The starting design is a nanobody (VHH) modeled against a putative small secreted protein from Abyssicoccus albus. All structures and binding effects described here come from computation, not from laboratory measurement.

Target: MNKKWIIIGSTVLASLLLTRSVATFIDQEQNELHAFKALKKVKAEFSEYTDAYIIYKTEKESHLGVTQKIYTGEISTDSKRYLFKVNATTLEIISITEQ

Starting design: QVQLVESGGGLVQAGGSLRLSCTASGYTFPANSMAWYRQAPGKERELVAAINRDGGTDYADSVKGRFTISRDNTKNTVSLQMDSLKPEDTAVYYCNAIFIDRGERMIEEFWGQGTQVTVSS

Structure prediction before any mutation:
């Protein structure tokens, strides 16, 4: 791997690769790892959940003339589903909405 | 819908053994990773062992040499052989699986409901 990948995401990527988390077994494709980091941020808002997914292909969303790239996905508890959107550039959570 | 079903928990005396098993149903392709986590009362959930699709493993320091993780990719089954059990191994053990579906371009994570392991002295 070229060192620029390590430098750009060094703290988060190092945490994913150097810890004993299952994240160290995610394929090293940049898109998959970046989306997994976004999913981890959303998961931190939930104390318990049964399943989750994130679509690692970004979508473009225009809002009041501003276009941003987003990830979308869902987190499910026993009886409820939550749709989330995350800014794919900043990894800020845009919304978490109960379905 | 994918489901993770755990089995094999129970009560055992210190020094004894248990074998946990977990099957992920709902996909026909192997999970990218499968893992066991545990959570004791009042403590944070911790990773115990993980295994990737190609058989690479990782273990918490506290279980190295005593626990062995293995998987069967054709059935998406992960097992945890737990030997030389200690009272501090008492916890609820949770199965975890992560799938990467490149056709749908998504990453999915699933948790089991947990199985209790109790080690008496």
């Amino acid at each position: 791997m070229n060192k620029k990948w390590i430098i750009i995401g060094s703290t988060v990527l190092a945490s994913l690769l150097l810890t004993r988390s299952v994240a160290t077994f995610i394929d090293q494709e940049q898109n998959e790892l970046h989306a997994f980091k976004a999913l981890k941020k959303v998961k931190a808002e939930f104390s318990e959940y049964t399943d989750a997914y994130i679509i690692y292909k970004t979508e473009k969303e225009s809002h009041l003339g501003v276009t941003q790239k987003i990830y979308t996905g869902e987190i499910s508890t026993d009886s409820k589903r939550y749709l989330f959107k995350v800014n794919a550039t900043t990894l800020e959570i845009i919304s978490i909405t109960e379905q | 819908q994918v489901q993770l079903v755990e089995s094999g928990g129970g009560l055992v005396q210190a020094g004894g053994s248990l074998r946990l098993s977990c099957t992920a149903s709902g996909y026909t392709f192997p999970a990218n990773s499968m893992a066991w986590y545990r959570q004791a009362p009042g403590k944070e959930r911790e990773l115990v062992a993980a295994i990737n699709r190609d058989g690479g493993t990782d273990y918490a320091d506290s279980v190295k040499g005593r626990f062995t993780i293995s998987r069967d990719n054709t059935k998406n089954t992960v097992s945890l052989q737990m030997d030389s059990l200690k009272p501090e191994d008492t916890a609820v053990y949770y199965c975890n699986a992560i799938f990467i579906d490149r056709g749908e371009r998504m990453i999915e994570e699933f948790w089991g409901q947990g199985t209790q392991v109790t080690v008496s002295s």

Residues are numbered sequentially along each chain, without an antibody numbering scheme. The binder's CDR3 and the adjoining framework run alongside a target strand, with backbone hydrogen bonds from binder R105, I107, E109 and W111 to target Y56, I54, A52 and T50, respectively. Binder R102 and E109 form salt bridges with the target's helical residues E32 and K43. A second patch, involving CDR1, CDR2, framework L47 and I98 of CDR3, covers target S21, V22, F25 and I26.

## Design 1: CDR2 and CDR3

The G56→E/I100→T variant is predicted to bind less tightly than the starting design. In CDR2, position 56 only grazes target F25 with either residue. In CDR3, I100 packs against target E32, whereas the smaller, polar threonine merely brushes Q28, E32 and Y56. The pose shifts and binder I98 leaves target V22, so reduced packing may explain the decline.

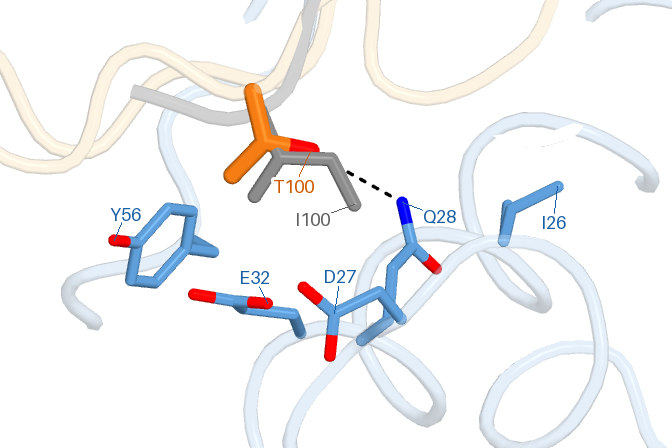
I100→T near target Q28, E32 and Y56, with the old side chain in gray, the new one in orange and target residues in blue. Only one of the repeated predictions is pictured each time, with dashes for its possible hydrogen bonds; the discussion ignores those that don't recur across predictions.

## Design 2: positions 102 and 107

R102→Y/I107→F is computed to be highly unfavorable, and no reliable pose emerges. Tyrosine lacks the charge that pairs R102 with target E32. Phenylalanine may also be too bulky for the space I107 fills among target E32, F36, I54 and Y56. Either change could be responsible.

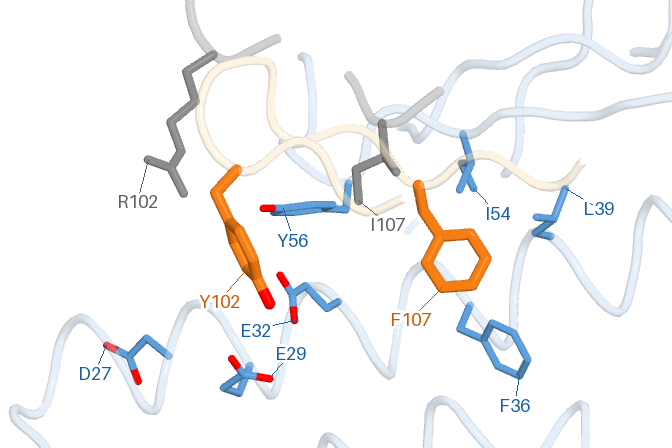
I107→F/R102→Y with target E32, F36, I54 and Y56.

## Design 3: CDR1 and CDR3

Once S33→M/I107→K is in the sequence, predicted affinity is much lower, and the binder cannot be placed with confidence. Methionine needs more room than the CDR1 serine that lies against target F25. Lysine brings a charge to the largely hydrophobic site beside target F36 and I54, which is probably costly.

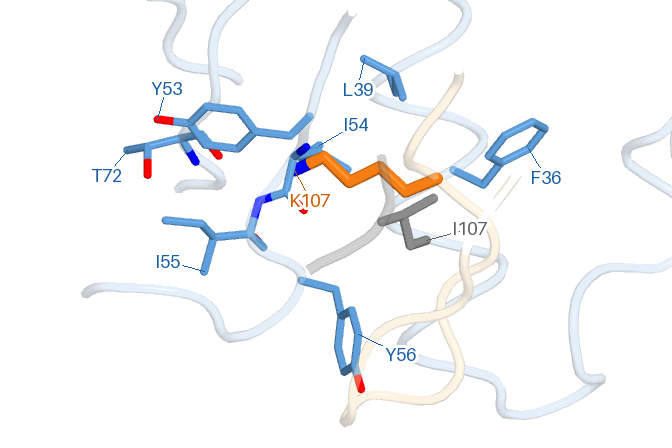
I107→K laid onto the earlier pose, near target F36, I54 and Y56.

## Design 4: positions 105 and 107

After R105→P/I107→L, the modeled interface is less stable than in the starting design. Proline keeps the backbone hydrogen bond to target Y56 and the packing on Y56 and K57, while removing a positive charge near K57. Leucine retains target F36 and I54 but loses E32 and Y56. Binder I100 gains contact with target Y56, and I98 loses V22. The poorer fit of leucine, which branches differently from isoleucine, is a plausible cause.

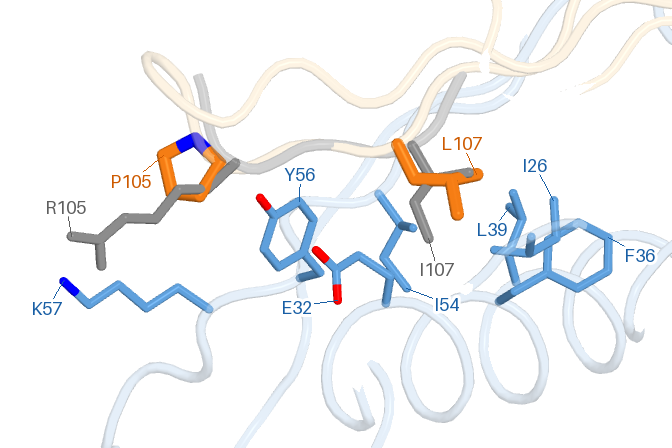
I107→L/R105→P with target E32, F36, I54, Y56 and K57.

## Design 5: CDR1 and CDR2

With S33→N/N52→K, the binder is expected to bind less strongly. The new asparagine at 33 stays against target F25 and adds a hydrogen bond to its backbone. However, the lysine at 52 gives up F25 and only skims target T24. Binder D58 also leaves F25, and I98 leaves V22. One added hydrogen bond apparently does not repay these losses.

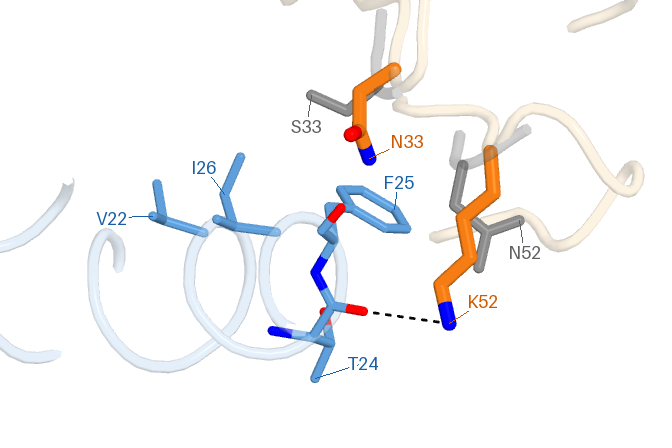
S33→N/N52→K with target V22, T24, F25 and I26.

## Design 6: positions 35 and 107

When A35→S/I107→V is modeled, the complex is greatly destabilized. Binder A35 in CDR1 has no lasting target contact, and serine barely reaches target V22. Valine, one carbon shorter than isoleucine, keeps the backbone bond to target I54 but packs only against F36. An underfilled site at 107 is the likelier cause, although the changes are not tested separately.

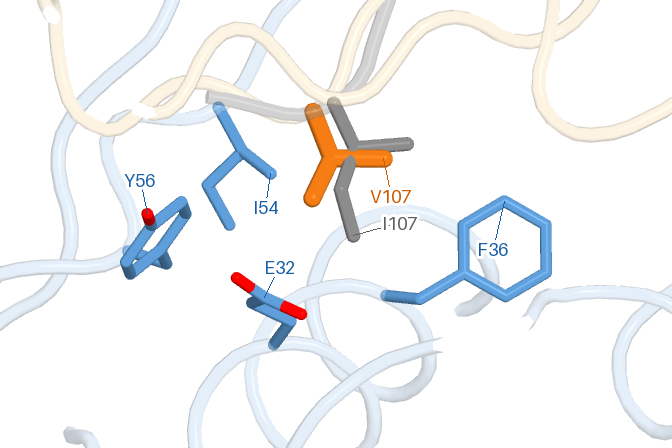
I107→V with target E32, F36, I54 and Y56.

## Design 7: position 58

Taken alone, D58→F is predicted to bind about as tightly as the starting design, which remains the best design so far. The CDR2 aspartate rests against target F25, but phenylalanine finds no steady partner. The pose shifts, and binder I98 loses target V22 and I26. That these losses cost so little suggests this patch is of secondary importance.

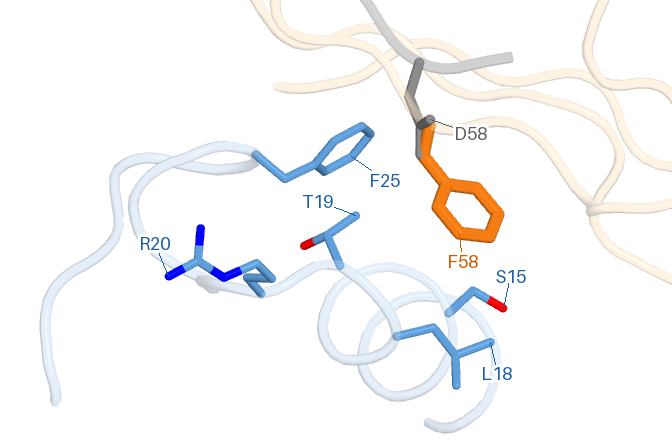
D58→F with target L18, T19, R20 and F25.

## Design 8: positions 101 and 106

D101→K/M106→P is strongly unfavorable in the prediction, leaving no dependable pose. Binder D101 has only marginal contact with target Y56, while M106 lies across target Y53 and I55. Proline restricts the backbone and may distort the paired stretch of CDR3, though the charge reversal at 101 could also contribute.

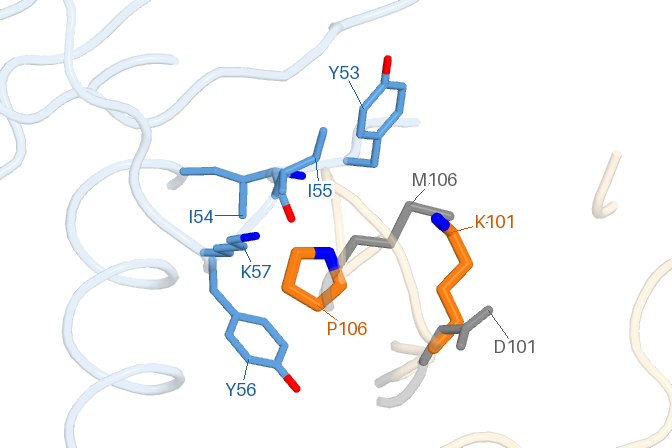
M106→P/D101→K laid onto the earlier pose, near target Y53, I55 and Y56.

## Design 9: positions 32 and 98

Once N32→D/I98→P is introduced, expected affinity falls sharply and the placement becomes uncertain. Aspartate adds a charge where the CDR1 asparagine meets the hydrophobic target I26. At the base of CDR3, proline replaces a side chain that contacts target V22, I26 and F36, and it may also disturb the binder's own strand.

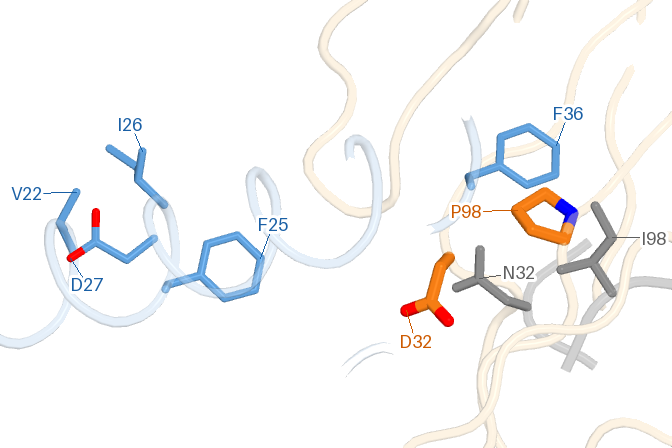
I98→P/N32→D with target V22, F25, I26 and F36.

## Design 10: position 102

The interface after R102→L is predicted to be far less stable. Leucine cannot replace the salt bridge to target E32 and makes only glancing contact with E32 and Y56. The pose moves, separating binder I98 from target V22 and I26. Design 7 loses those same I98 contacts without a clear penalty, which points to the salt bridge as the important loss.

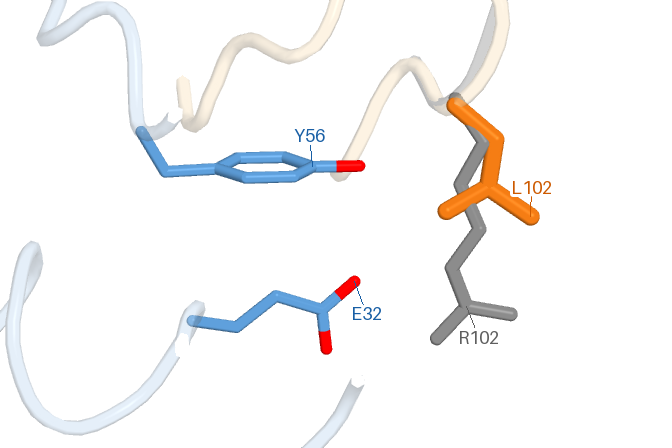
R102→L near target E32 and Y56, with the old binder laid onto the new pose.

## Design 11: positions 98 and 100

If the binder carries I98→V/I100→M, it is expected to bind much less strongly, and its pose is unresolved. Valine shortens the side chain that reaches target F36, and methionine replaces a branched residue against target E32 with a flexible one. Both remain hydrophobic, so shape may matter here, but no contacts are available to confirm this.

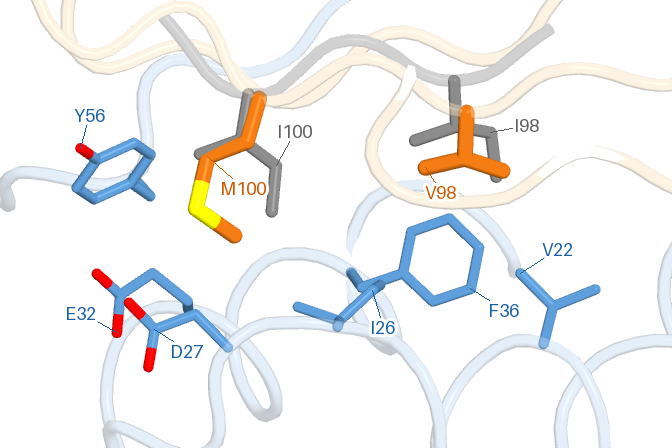
I100→M/I98→V with target V22, I26, E32 and F36.

## Design 12: positions 100 and 109

When I100→Y/E109→V is modeled, the complex is severely destabilized and has no well-defined arrangement. Tyrosine adds bulk beside target E32. Valine can form neither the salt bridge to target K43 nor the side-chain hydrogen bond to target Y49 that E109 supplies.

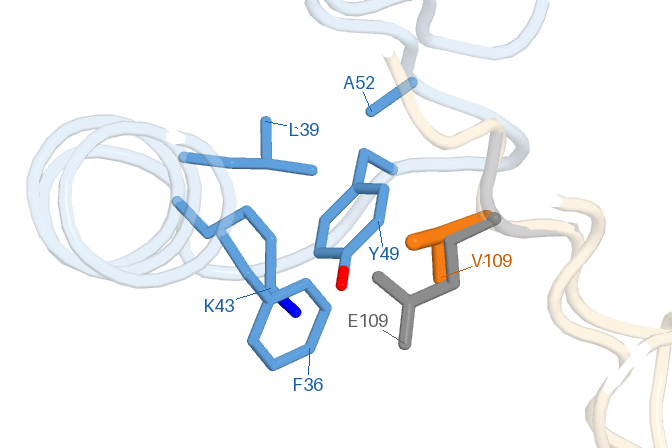
E109→V laid onto the earlier pose, near target K43, Y49 and A52.

## Design 13: position 109

On its own, E109→Y is predicted to bind far less tightly than the starting design, again without a trustworthy pose. Tyrosine can hydrogen-bond, but it is bulky and uncharged. Together with design 12, this suggests that the site between target K43 and Y49 favors a carboxylate.

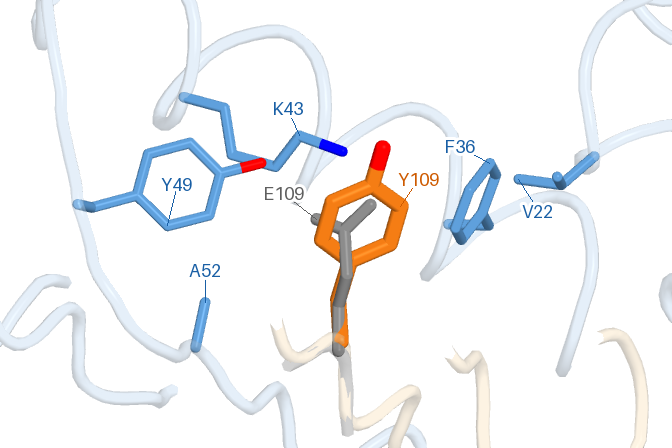
E109→Y laid onto the earlier pose, near target K43, Y49 and A52.

## Design 14: positions 58 and 105

D58→P/R105→G is computed to be favorable and becomes the best design so far. Glycine keeps the backbone bond to target Y56 and, although it loses the side-chain packing, removes the like charge beside target K57. Proline at 58 has no steady contact. The pose shifts, with binder A50 leaving target F25 and I98 leaving V22 and I26.

Relief of repulsion is a possible explanation. Design 4 removes the same charge, but there the change at 107 may mask a benefit. An indirect contribution from the proline at 58 cannot be excluded.

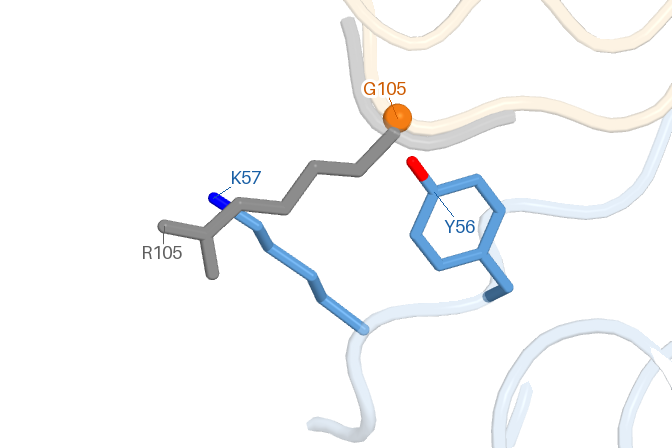
R105→G with target Y56 and K57.

## Design 15: positions 106 and 109

Once M106→F/E109→D is added to design 14, predicted affinity is much lower. The pose shifts, and position 106 trades contact with target Y53 for I55. The shorter aspartate preserves the salt bridge to target K43 and the hydrogen bonds to Y49 and A52, but no longer packs against K43. These modest differences do not fully explain so large a drop.

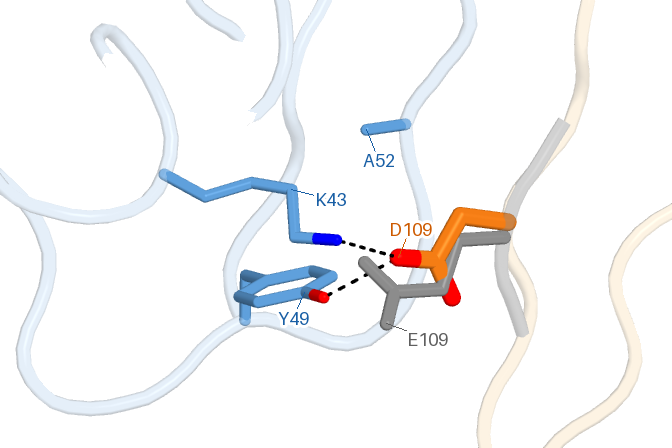
E109→D with target K43, Y49 and A52.

## Design 16: positions 56 and 105

After G56→K/G105→F, the modeled interface is more stable than in design 14, and both changes are carried forward. Binder position 56 has no steady contact before or after. Phenylalanine keeps the backbone bond and restores packing against target Y56 and K57 without arginine's charge. This is the more evident source of the gain, though it is not isolated. In the shifted pose, binder I100 leaves target E32.

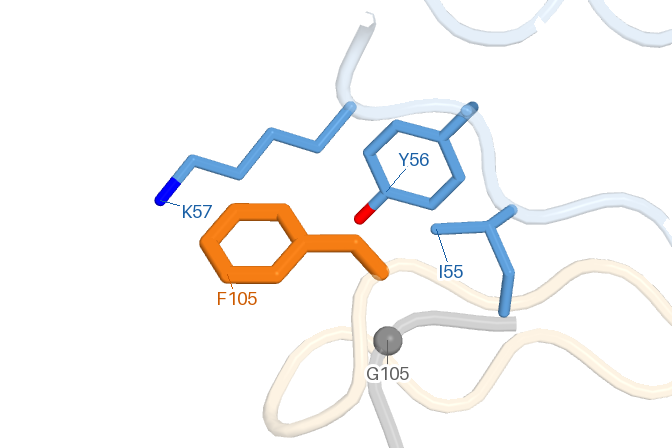
G105→F near target I55, Y56 and K57, with the old binder laid onto the new pose.

## Design 17: position 108

With E108→A, the binder is expected to bind more strongly than design 16, making this the best design so far. Glutamate packs against target Y53, whereas alanine only lightly touches A52 and Y53, and the pose adjusts. The contacts alone do not explain the gain. Removing a negative charge from a strand facing target D51 and Y53 may help.

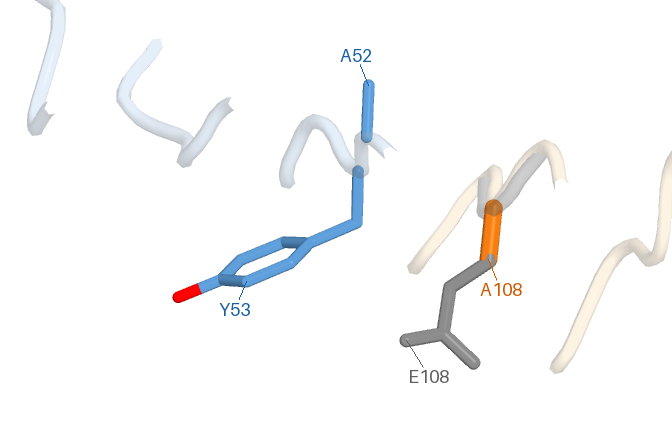
E108→A with target A52 and Y53.

## Design 18: positions 106 and 110

When M106→V/F110→P is modeled on design 17, the complex is strongly destabilized and no convincing pose remains. Valine has less reach than the methionine spanning target Y53 and I55. Proline removes the ring that rests on target D51 and may bend the backbone between the hydrogen-bonded binder residues E109 and W111.

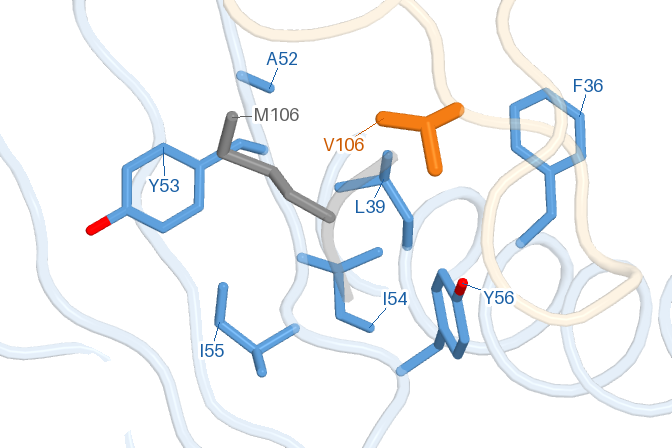
M106→V laid onto the earlier pose, near target Y53, I54 and I55.

## Final design

Design 17 is the best overall. It differs from the start by G56→K/D58→P/R105→F/E108→A and is predicted to bind far better, through a confidently modeled interface.

Final sequence: QVQLVESGGGLVQAGGSLRLSCTASGYTFPANSMAWYRQAPGKERELVAAINRDGKTPYADSVKGRFTISRDNTKNTVSLQMDSLKPEDTAVYYCNAIFIDRGEFMIAEFWGQGTQVTVSS

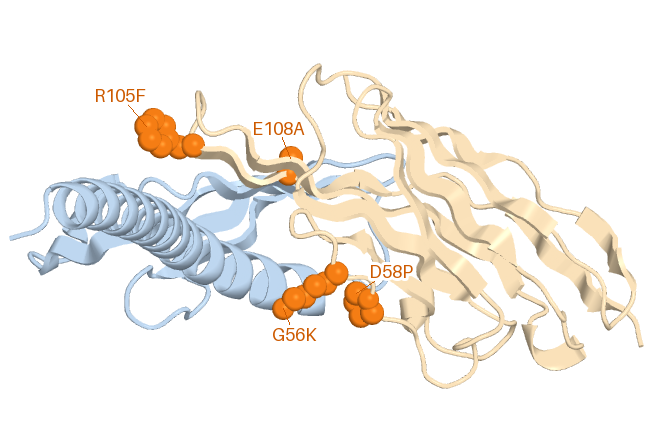
The final complex, with the target in pale blue, the binder in pale orange and the side chains that differ from the start as orange spheres.

## What the target favors

The predictions favor an extended CDR3 paired with the target backbone from T50 to Y56 through binder positions 105, 107, 109 and 111. Charged anchors flank this pairing: binder R102 meets target E32, and binder E109 meets target K43 and Y49. Replacing either with an uncharged residue brings a large predicted loss, even as a single change.

Between these anchors, isoleucine at 107 fits against target E32, F36, I54 and Y56, and every design that replaces it fares worse, though always with a second change. Binder I98 adds contact with target F36, M106 covers Y53 and I55, F110 rests on D51, and W111 packs on Y49 and T50. The predictions favor an uncharged residue at 105, with phenylalanine beside target Y56 and K57 in the best design, and alanine over glutamate at 108.

Proline at 98, 106 or 110 and replacements of I100 appear only in poorer designs, again with other changes, and are best avoided. The initial patch around target F25 seems less important, since the final predicted interface rests on CDR3 and the adjoining W111.